# Shaping a nanobody against a NUDIX hydrolase

The nanobody in this post covers a patch of a NUDIX hydrolase where a glycine-containing loop runs into a helix. The loop offers exposed backbone, the helix presents a leucine and an arginine, and a second loop lies alongside. All the structures and binding effects described here are computed predictions, not laboratory measurements.

Target sequence: MLMTTAKPLMILIAGPYRSGTGDHPDLLAANLRRLEEAAWPIFRAGHVPMIGEWVALPVLRGAGTDGVGDPIAQEVLYPTAQRLLQHCDAVLRLPGASTGADQDVAIARERGVPVYYDVADVPGVAA

Starting nanobody: QLQLVESGGGLVQAGGSMRLSCAASGSISDSNDGWHRQAPGKQRELVAAIIDGSTYYDDSVKGRFTISRDNTKNTVYLQMNSLKVEDTAVYYCARFPFGDGNKVYWGQGTQVTVSS

Predicted complex (target, then binder):
């Protein structure tokens, strides 16, 4: 049974993607899976989980780049998350060093959007 | 400056075991850990990594190799069991610094030779 508000929240999951990977594809995939582990509890709480890479990576393929090490990737990865964040109701900042996730938090704070640091603190998530 | 020194390599018979060590000296920022290998005529490939408490293994070594870290010694290990001739390679330890760049710090390498 999903608990719903009058309107589901869109929650940006922010955390390391390229950080600590040397841009190795399998390690990038491992980081993405770690972000995705937070998506299930957010969905169960009646919200829409969002990860910038879910959108940005298909955009990069459309640009013809071979991967995240291409200079154009920084022109896509960061702005995609920033544009999505304008439509998100909250940010969940997962642990780990990440320039992109820190930027997401800074933008959220400037706009008065809530930032959570533990998935258990997201409204409606069961402890 | 950061230096990574591998040890523990050598000659081993197929089916045998060997443990590689990688000690870090000098200043090191927070990073993830990895082991790579390069067989003659092949590209260097990632064998195992520790990423934020999770482990990754190449399919060719799953169930046979184990990566671990001793934070008190700033040392990363690769335990290699059930070794095969195709595991013959130079093994390199690596550190993947946090941040959104692609920098990798490499050791000098240690030869592992698996004989039949």
């Amino acid at each position: 049974m999903l608990m719903t508000t009058a309107k589901p929240l869109m929650i940006l999951i922010a955390g390391p993607y390229r950080s600590g990977t040397g841009d190795h594809p399998d390690l990038l995939a491992a980081n993405l899976r770690r972000l995705e582990e937070a998506a299930w509890p957010i969905f169960r709480a009646g919200h829409v989980p969002m990860i910038g890479e879910w959108v940005a990576l298909p955009v990069l393929r459309g640009a013809g780049t071979d991967g995240v090490g291409d200079p154009i990737a920084q022109e896509v990865l960061y702005p995609t998350a920033q544009r999505l964040l304008q439509h998100c109701d909250a940010v969940l900042r997962l642990p780990g060093a990440s320039t992109g996730a820190d930027q997401d938090v800074a933008i959220a704070r400037e706009r008065g959007v809530p930032v959570y640091y533990d998935v258990a603190d997201v409204p409606g998530v069961a402890a | 400056q950061l230096q990574l020194v591998e040890s523990g390599g050598g000659l081993v018979q197929a089916g045998g075991s060997m443990r590689l060590s990688c000690a870090a000296s000098g200043s090191i920022s927070d990073s993830n850990d990895g082991w790579h290998r390069q067989a003659p005529g092949k590209q260097r490939e990632l064998v195992a990594a520790i990423i934020d408490g999770s482990t990754y293994y190449d399919d060719s070594v799953k169930g046979r190799f184990t990566i671990s870290r001793d934070n008190t010694k700033n040392t990363v290990y690769l335990q290699m069991n059930s070794l095969k001739v195709e595991d013959t390679a130079v093994y390199y330890c690596a550190r993947f610094p946090f941040g959104d760049g692609n920098k990798v710090y490499w050791g000098q390498g240690t030869q592992v030779t698996v004989s039949s």

Numbering runs sequentially along each chain, not by an antibody scheme. At the start, the binder's CDR1 and CDR3 loops meet the target around Gly20, while CDR2 gathers around target Leu27. Every swap is in the binder, and each variant is built from, and compared with, the best design so far.

## The target's glycine loop and neighboring helix

F98A removes a CDR3 ring that rests against target Gly20 and Ala97. The calculation disfavors it. The variant has no reliably predicted pose, perhaps because alanine is too small to span the two target loops, and Phe98 stays.

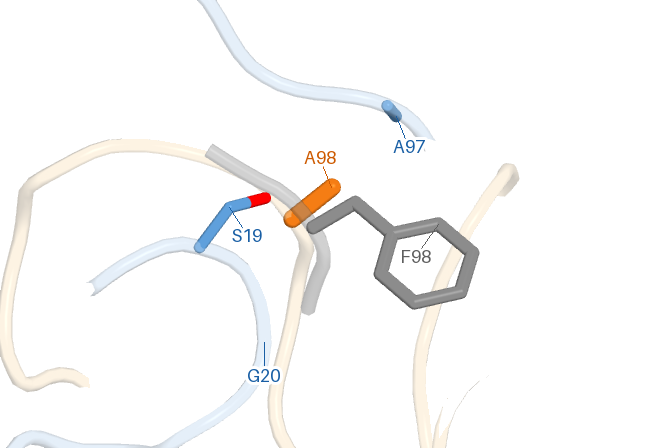
F98A beside target Ser19, Gly20 and Ala97, with the old side chain in gray, the new one in orange and target residues in blue. These views use one predicted model apiece and draw its polar contacts as dashes; only those that persist from model to model count as bonds in the text.

I51L changes a CDR2 residue that touches target Leu27 and hydrogen-bonds through its backbone to target Arg34. This swap is expected to help and is carried forward. Leu51 keeps the Leu27 contact without the hydrogen bond, so moving the side chain's branch point may simply give a better hydrophobic fit.

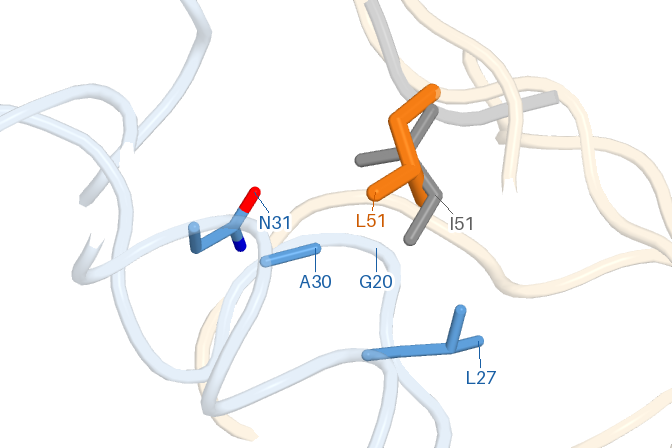
I51L with target Gly20, Leu27, Ala30 and Asn31.

S54Y+F96Y+D100P spans two CDRs. Ser54 only grazes target Arg34, Phe96 lies against target Gly20, Thr21 and Leu27, and Asp100 hydrogen-bonds to target Arg18 and Tyr78. The combination is favored, and all three swaps join the best design so far.

Tyr54 now leans on Arg34, Tyr96 keeps the old ring's neighbors, and Pro100 makes no lasting contact. Binder Asp52 and Pro97 lose backbone hydrogen bonds to the target. Better packing may outweigh the lost bonds, though this variant alone cannot divide the credit.

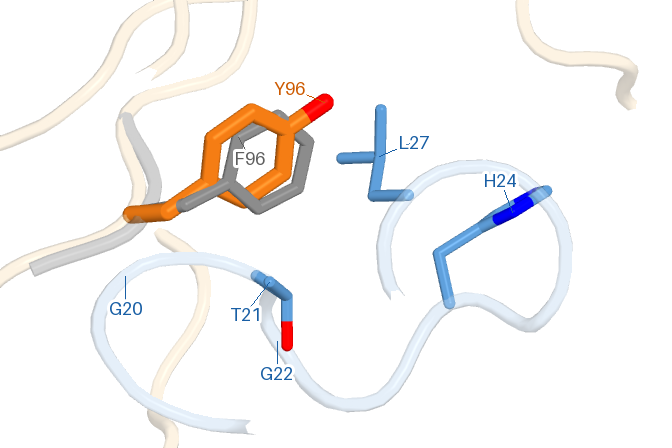
F96Y among target Gly20, Thr21, Gly22, His24 and Leu27.

In CDR1, N32T replaces an asparagine that sits against target Gly20 and hydrogen-bonds to its backbone. The swap is expected to hurt. Threonine keeps both interactions, and binder Pro97 regains its backbone bond to Gly20, so the contacts do not explain the result.

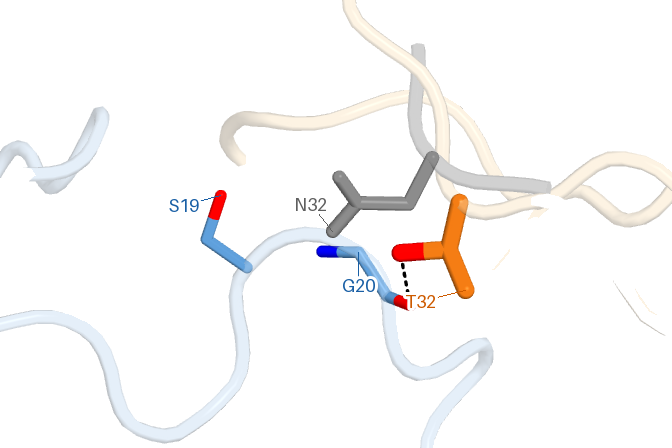
N32T next to target Ser19 and Gly20.

L51E+Y54E+Y96G changes the leucine on target Leu27, the tyrosine on target Arg34, and the ring across target Gly20, Thr21 and Leu27. It is strongly disfavored, and no dependable pose emerges. Putting charge beside a hydrophobic residue and deleting a ring could both be costly, but their effects cannot be separated.

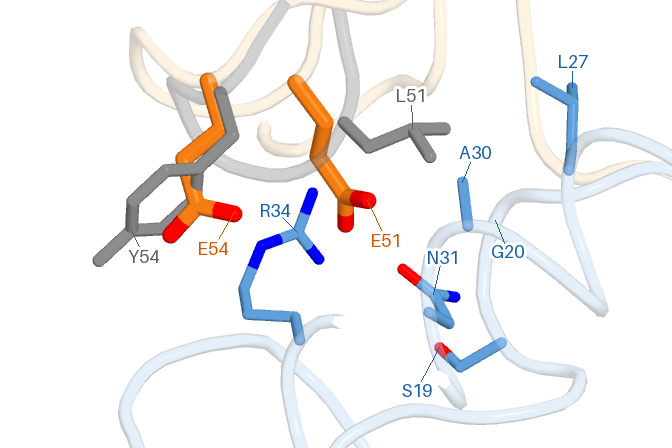
L51E and Y54E, laid onto the earlier design's pose, near target Leu27, Ala30, Asn31 and Arg34.

Y54R+Y96F+V104D alters the same two tyrosines, along with a valine that just brushes target Gly22. The calculation weighs heavily against it and cannot place the binder with confidence. Repulsion between the new arginine and target Arg34 is one possible cause, as is the missing hydroxyl at binder position 96.

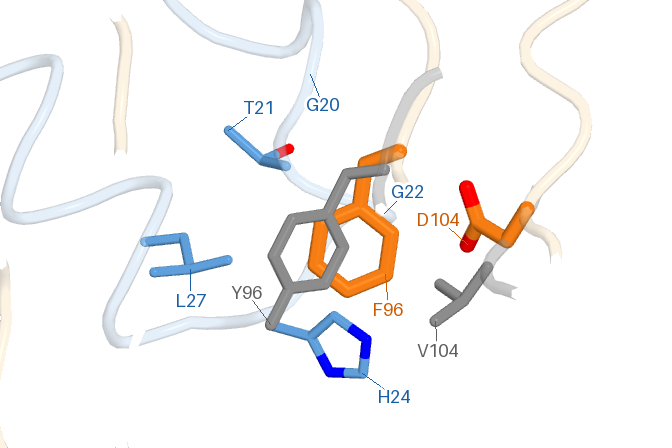
Y96F and V104D with target Gly20, Thr21, Gly22, His24 and Leu27.

N102Y replaces a CDR3 asparagine that contacts target Gly22 and Asp23 and hydrogen-bonds to the latter. It is disfavored. The tyrosine touches target Arg18 and Asp23, and binder Tyr54 reaches target Ala30, but the hydrogen bond is gone. A small polar partner may suit that aspartate better than a bulky ring.

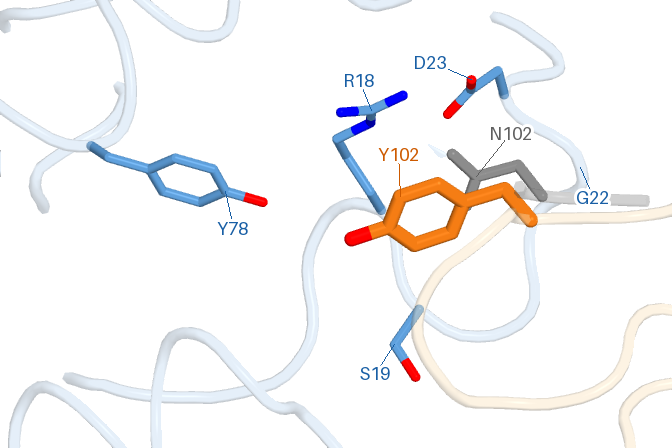
N102Y near target Arg18, Gly22, Asp23 and Tyr78.

N32Y puts a ring where asparagine bonds to the backbone of target Gly20. This is expected to hurt badly. Tyr32 reaches instead to target Leu27 and Asn31, hydrogen-bonding to Asn31. CDR3 gains contacts with target His24 and Ser19, but binder Leu51 leaves Leu27 and binder Asn102 leaves target Asp23. The larger residue seems to make room at its neighbors' expense.

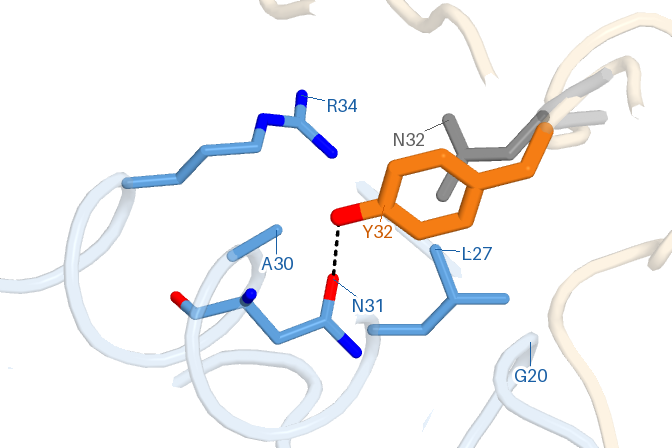
N32Y with target Gly20, Leu27, Asn31 and Arg34, the old binder laid onto the new pose.

N32Y+Y56L+F98W combines that swap with changes to Tyr56, which touches target Leu27, and Phe98, which touches target Gly20 and Ala97. The variant is strongly disfavored. The binder shifts: Tyr32 hydrogen-bonds to target Gly20 and Asn31, Leu56 meets target Asp26 and Leu27, and Trp98 bonds to target Ser19. Binder Leu51 again loses Leu27, suggesting that the added swaps fail to repair the disruption seen with Tyr32 alone.

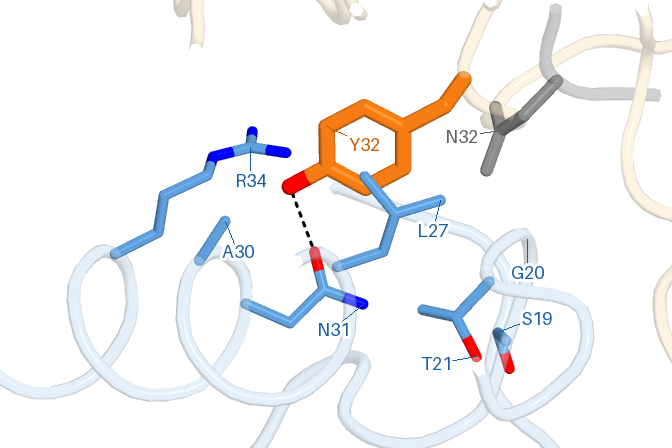
N32Y amid target Gly20, Thr21, Leu27 and Asn31.

## Between the two target loops

D52L replaces a CDR2 aspartate that lies against target Gly96 and hydrogen-bonds to the backbone of target Ala97. The calculation disfavors the change. Leu52 touches target Pro95 and bonds through its own backbone to target Arg34, while binder Tyr54 gains a bond to target Arg33. A hydrocarbon side chain cannot make the Ala97 bond, which probably matters more than these gains.

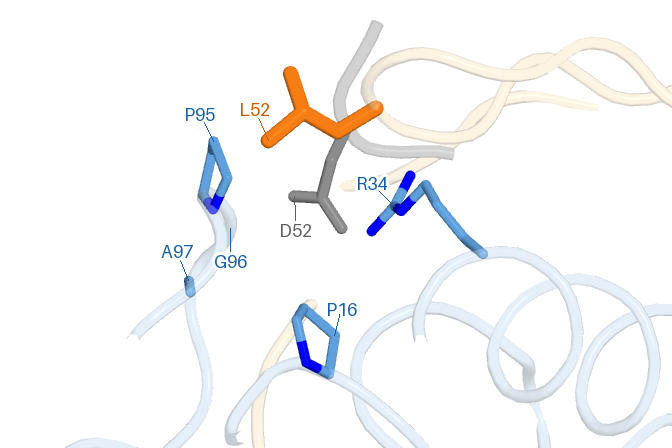
D52L with target Arg34, Pro95, Gly96 and Ala97.

N32Q+D52V+N102E changes the residues that hydrogen-bond to target Gly20, Ala97 and Asp23, respectively. Together the swaps are expected to hurt a great deal. Gln32 redirects its bond to the backbone of target Ser19, Val52 rests on target Pro95 and Gly96, and Glu102 has no stable contact, possibly because Asp23 repels it. Losing the original polar pairings all at once is a plausible cause.

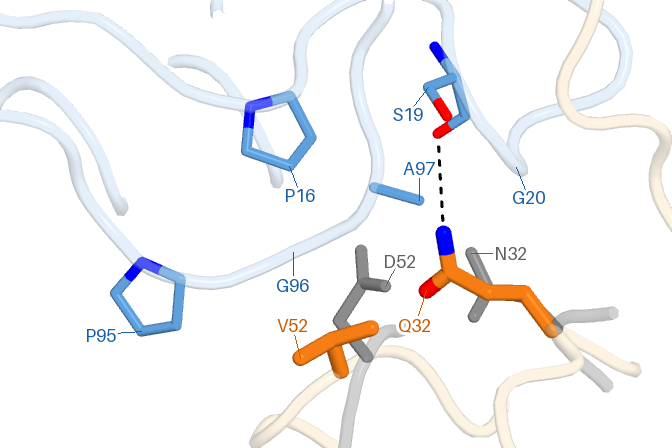
D52V and N32Q near target Ser19, Gly20, Pro95, Gly96 and Ala97.

## The rings around target Leu27

Y96F removes only the hydroxyl from the ring lying across target Gly20, Thr21 and Leu27. It is strongly disfavored. Phenylalanine touches the same residues, so the contacts offer no clear reason. Because this swap comes alone, it does show that the prediction depends on tyrosine here, and suggests that F96Y contributed to the earlier three-swap gain.

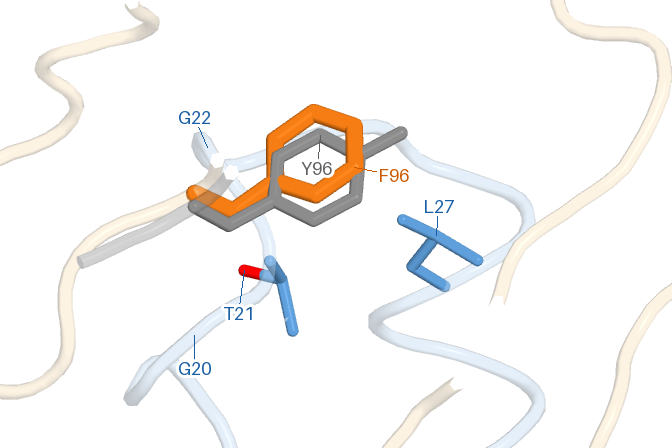
Y96F beside target Gly20, Thr21, Gly22 and Leu27.

Y56N trades another ring on target Leu27 for a small amide. The calculation is essentially indifferent, and Tyr56 is retained. Asn56 only skims target Ala30, and binder Leu46 loses touch with target His24. The ring may be dispensable because other binder residues already surround Leu27.

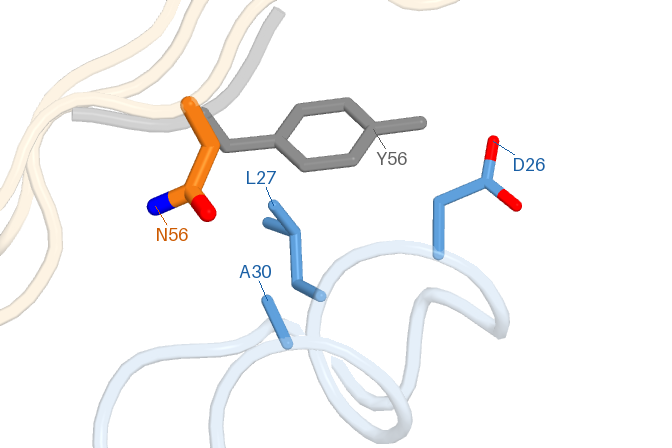
Y56N with target Asp26, Leu27 and Ala30.

## Across the three CDRs

D52G+F98A+N102G trims side chains that contact target Gly96 and Ala97, Gly20 and Ala97, and Gly22 and Asp23, respectively. The set is expected to hurt. Neither glycine holds a contact, although binder Ala98 and Pro97 form backbone bonds with target Gly20 and binder Pro100 meets target Arg18. These additions apparently do not make up for the missing side chains.

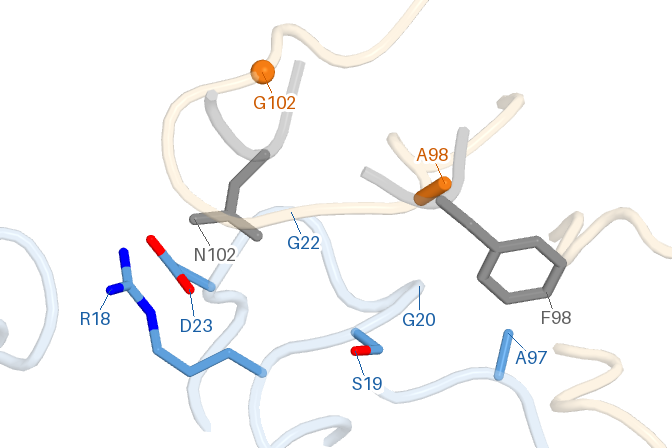
F98A and N102G near target Gly20, Gly22, Asp23 and Ala97.

S29P changes a CDR1 serine that has no consistent contact with the target. The calculation favors it, and it becomes part of the best design so far. Proline makes no consistent contact either, so any explanation is indirect. Its ring restricts the backbone and might hold CDR1 in a useful shape.

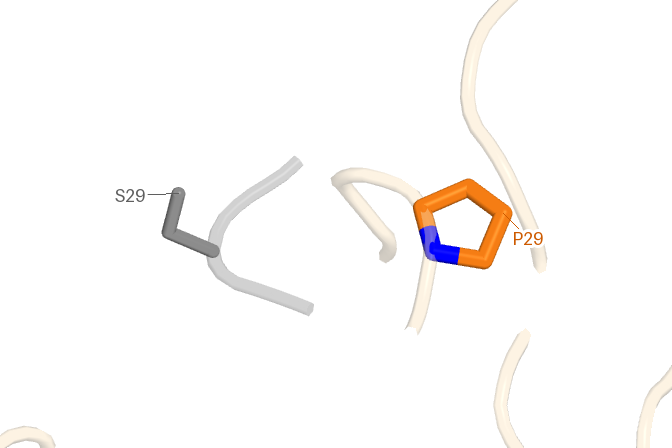
S29P with the old binder laid onto the new pose and no target residue close enough to draw.

N32D+Y54R+Y96P replaces the asparagine bonded to target Gly20, the tyrosine on target Arg34, and the tyrosine across target Gly20, Thr21 and Leu27. It is heavily disfavored, with no trustworthy pose to inspect. Losing Tyr96 is a likely contributor, given the Y96F result, though the new charges may also play a part.

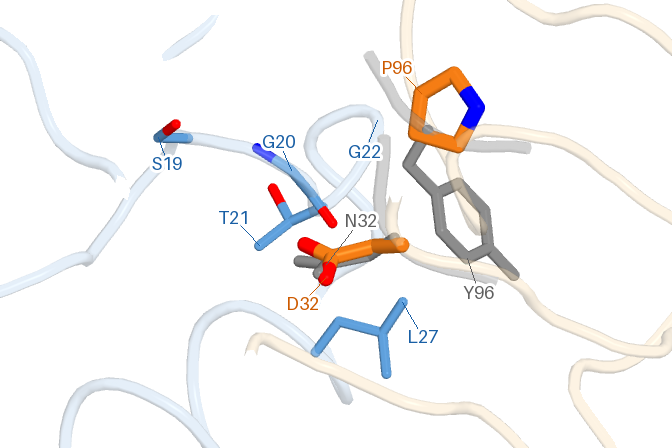
Y96P and N32D, laid onto the earlier design's pose, with target Ser19, Gly20, Thr21 and Leu27.

## CDR2 beside the target helix

D52I revisits the aspartate that touches target Gly96 and bonds to target Ala97. In the current model it also forms a salt bridge with target Arg34. The swap is expected to hurt. Ile52 sits against target Pro95 and Gly96 and makes a backbone bond to Arg34, but lacks both the salt bridge and the Ala97 bond. As with leucine, packing seems a poor substitute for the carboxylate.

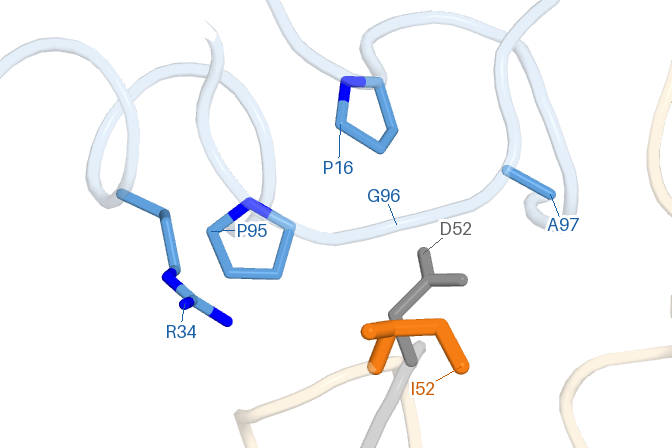
D52I among target Arg34, Pro95, Gly96 and Ala97.

L51H puts a polar ring in place of the leucine resting on target Leu27. The calculation strongly disfavors it. His51 contacts target Arg34 instead, and the pose moves. Binder Ala49 loses Leu27, and binder Asp52 lets go of target Gly96 and Ala97. Despite new contacts from binder Asn32 and Phe98, the result suggests that an aliphatic residue at position 51 helps seat CDR2.

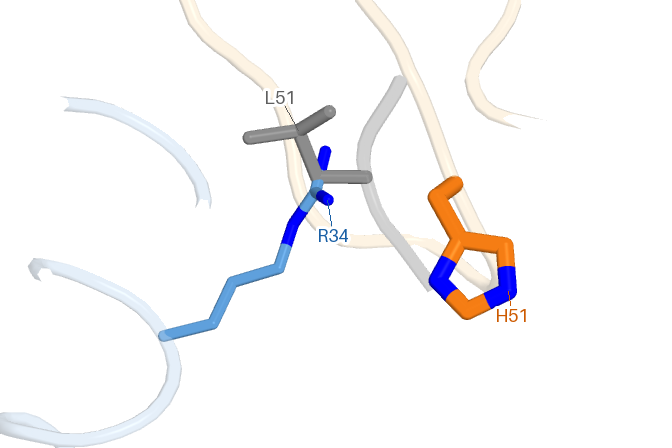
L51H beside target Arg34, with the old binder laid onto the new pose.

## The whole interface

The best design overall carries S29P+I51L+S54Y+F96Y+D100P. The calculation favors it over the start by a wide margin and predicts its interface with confidence.

Final nanobody: QLQLVESGGGLVQAGGSMRLSCAASGSIPDSNDGWHRQAPGKQRELVAAILDGYTYYDDSVKGRFTISRDNTKNTVYLQMNSLKVEDTAVYYCARYPFGPGNKVYWGQGTQVTVSS

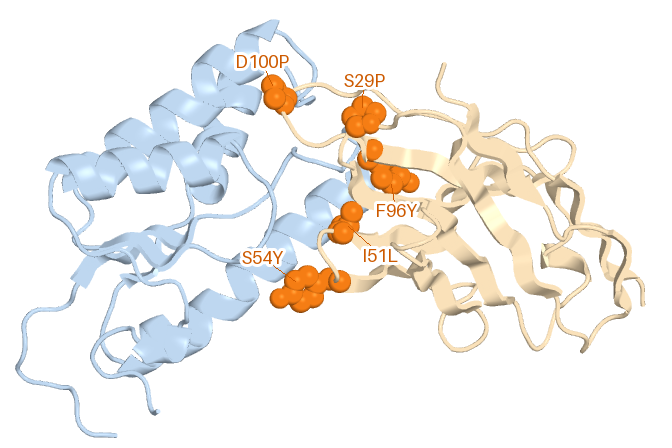
The final complex, with the target in pale blue, the binder in pale orange and side chains that differ from the start as orange spheres.

Along the target's glycine loop, the predictions favor a binder that combines aromatic packing with small hydrogen-bonding groups. Binder position 96 prefers tyrosine, hydroxyl included, across target Gly20, Thr21 and Leu27. Binder Phe98 spans target Gly20 and Ala97, while asparagines at binder positions 32 and 102 meet the Gly20 backbone and target Asp23.

On the helix side, they favor binder Leu51 against target Leu27, and binder Asp52 linking target Arg34 to the Ala97 backbone. Proline is preferred at binder position 29, away from the contact surface, and position 56 tolerates asparagine. Binder Tyr54, which rests on Arg34, and Pro100 belong to the favored design, but neither is tested alone.

The predictions argue against a bulky ring at binder position 32, a polar residue at 51, hydrophobic replacements at 52, and trimming the side chains at 96 or 98. On this surface, extra contacts are seldom expected to help when they displace the existing hydrogen bonds or pull CDR2 off target Leu27.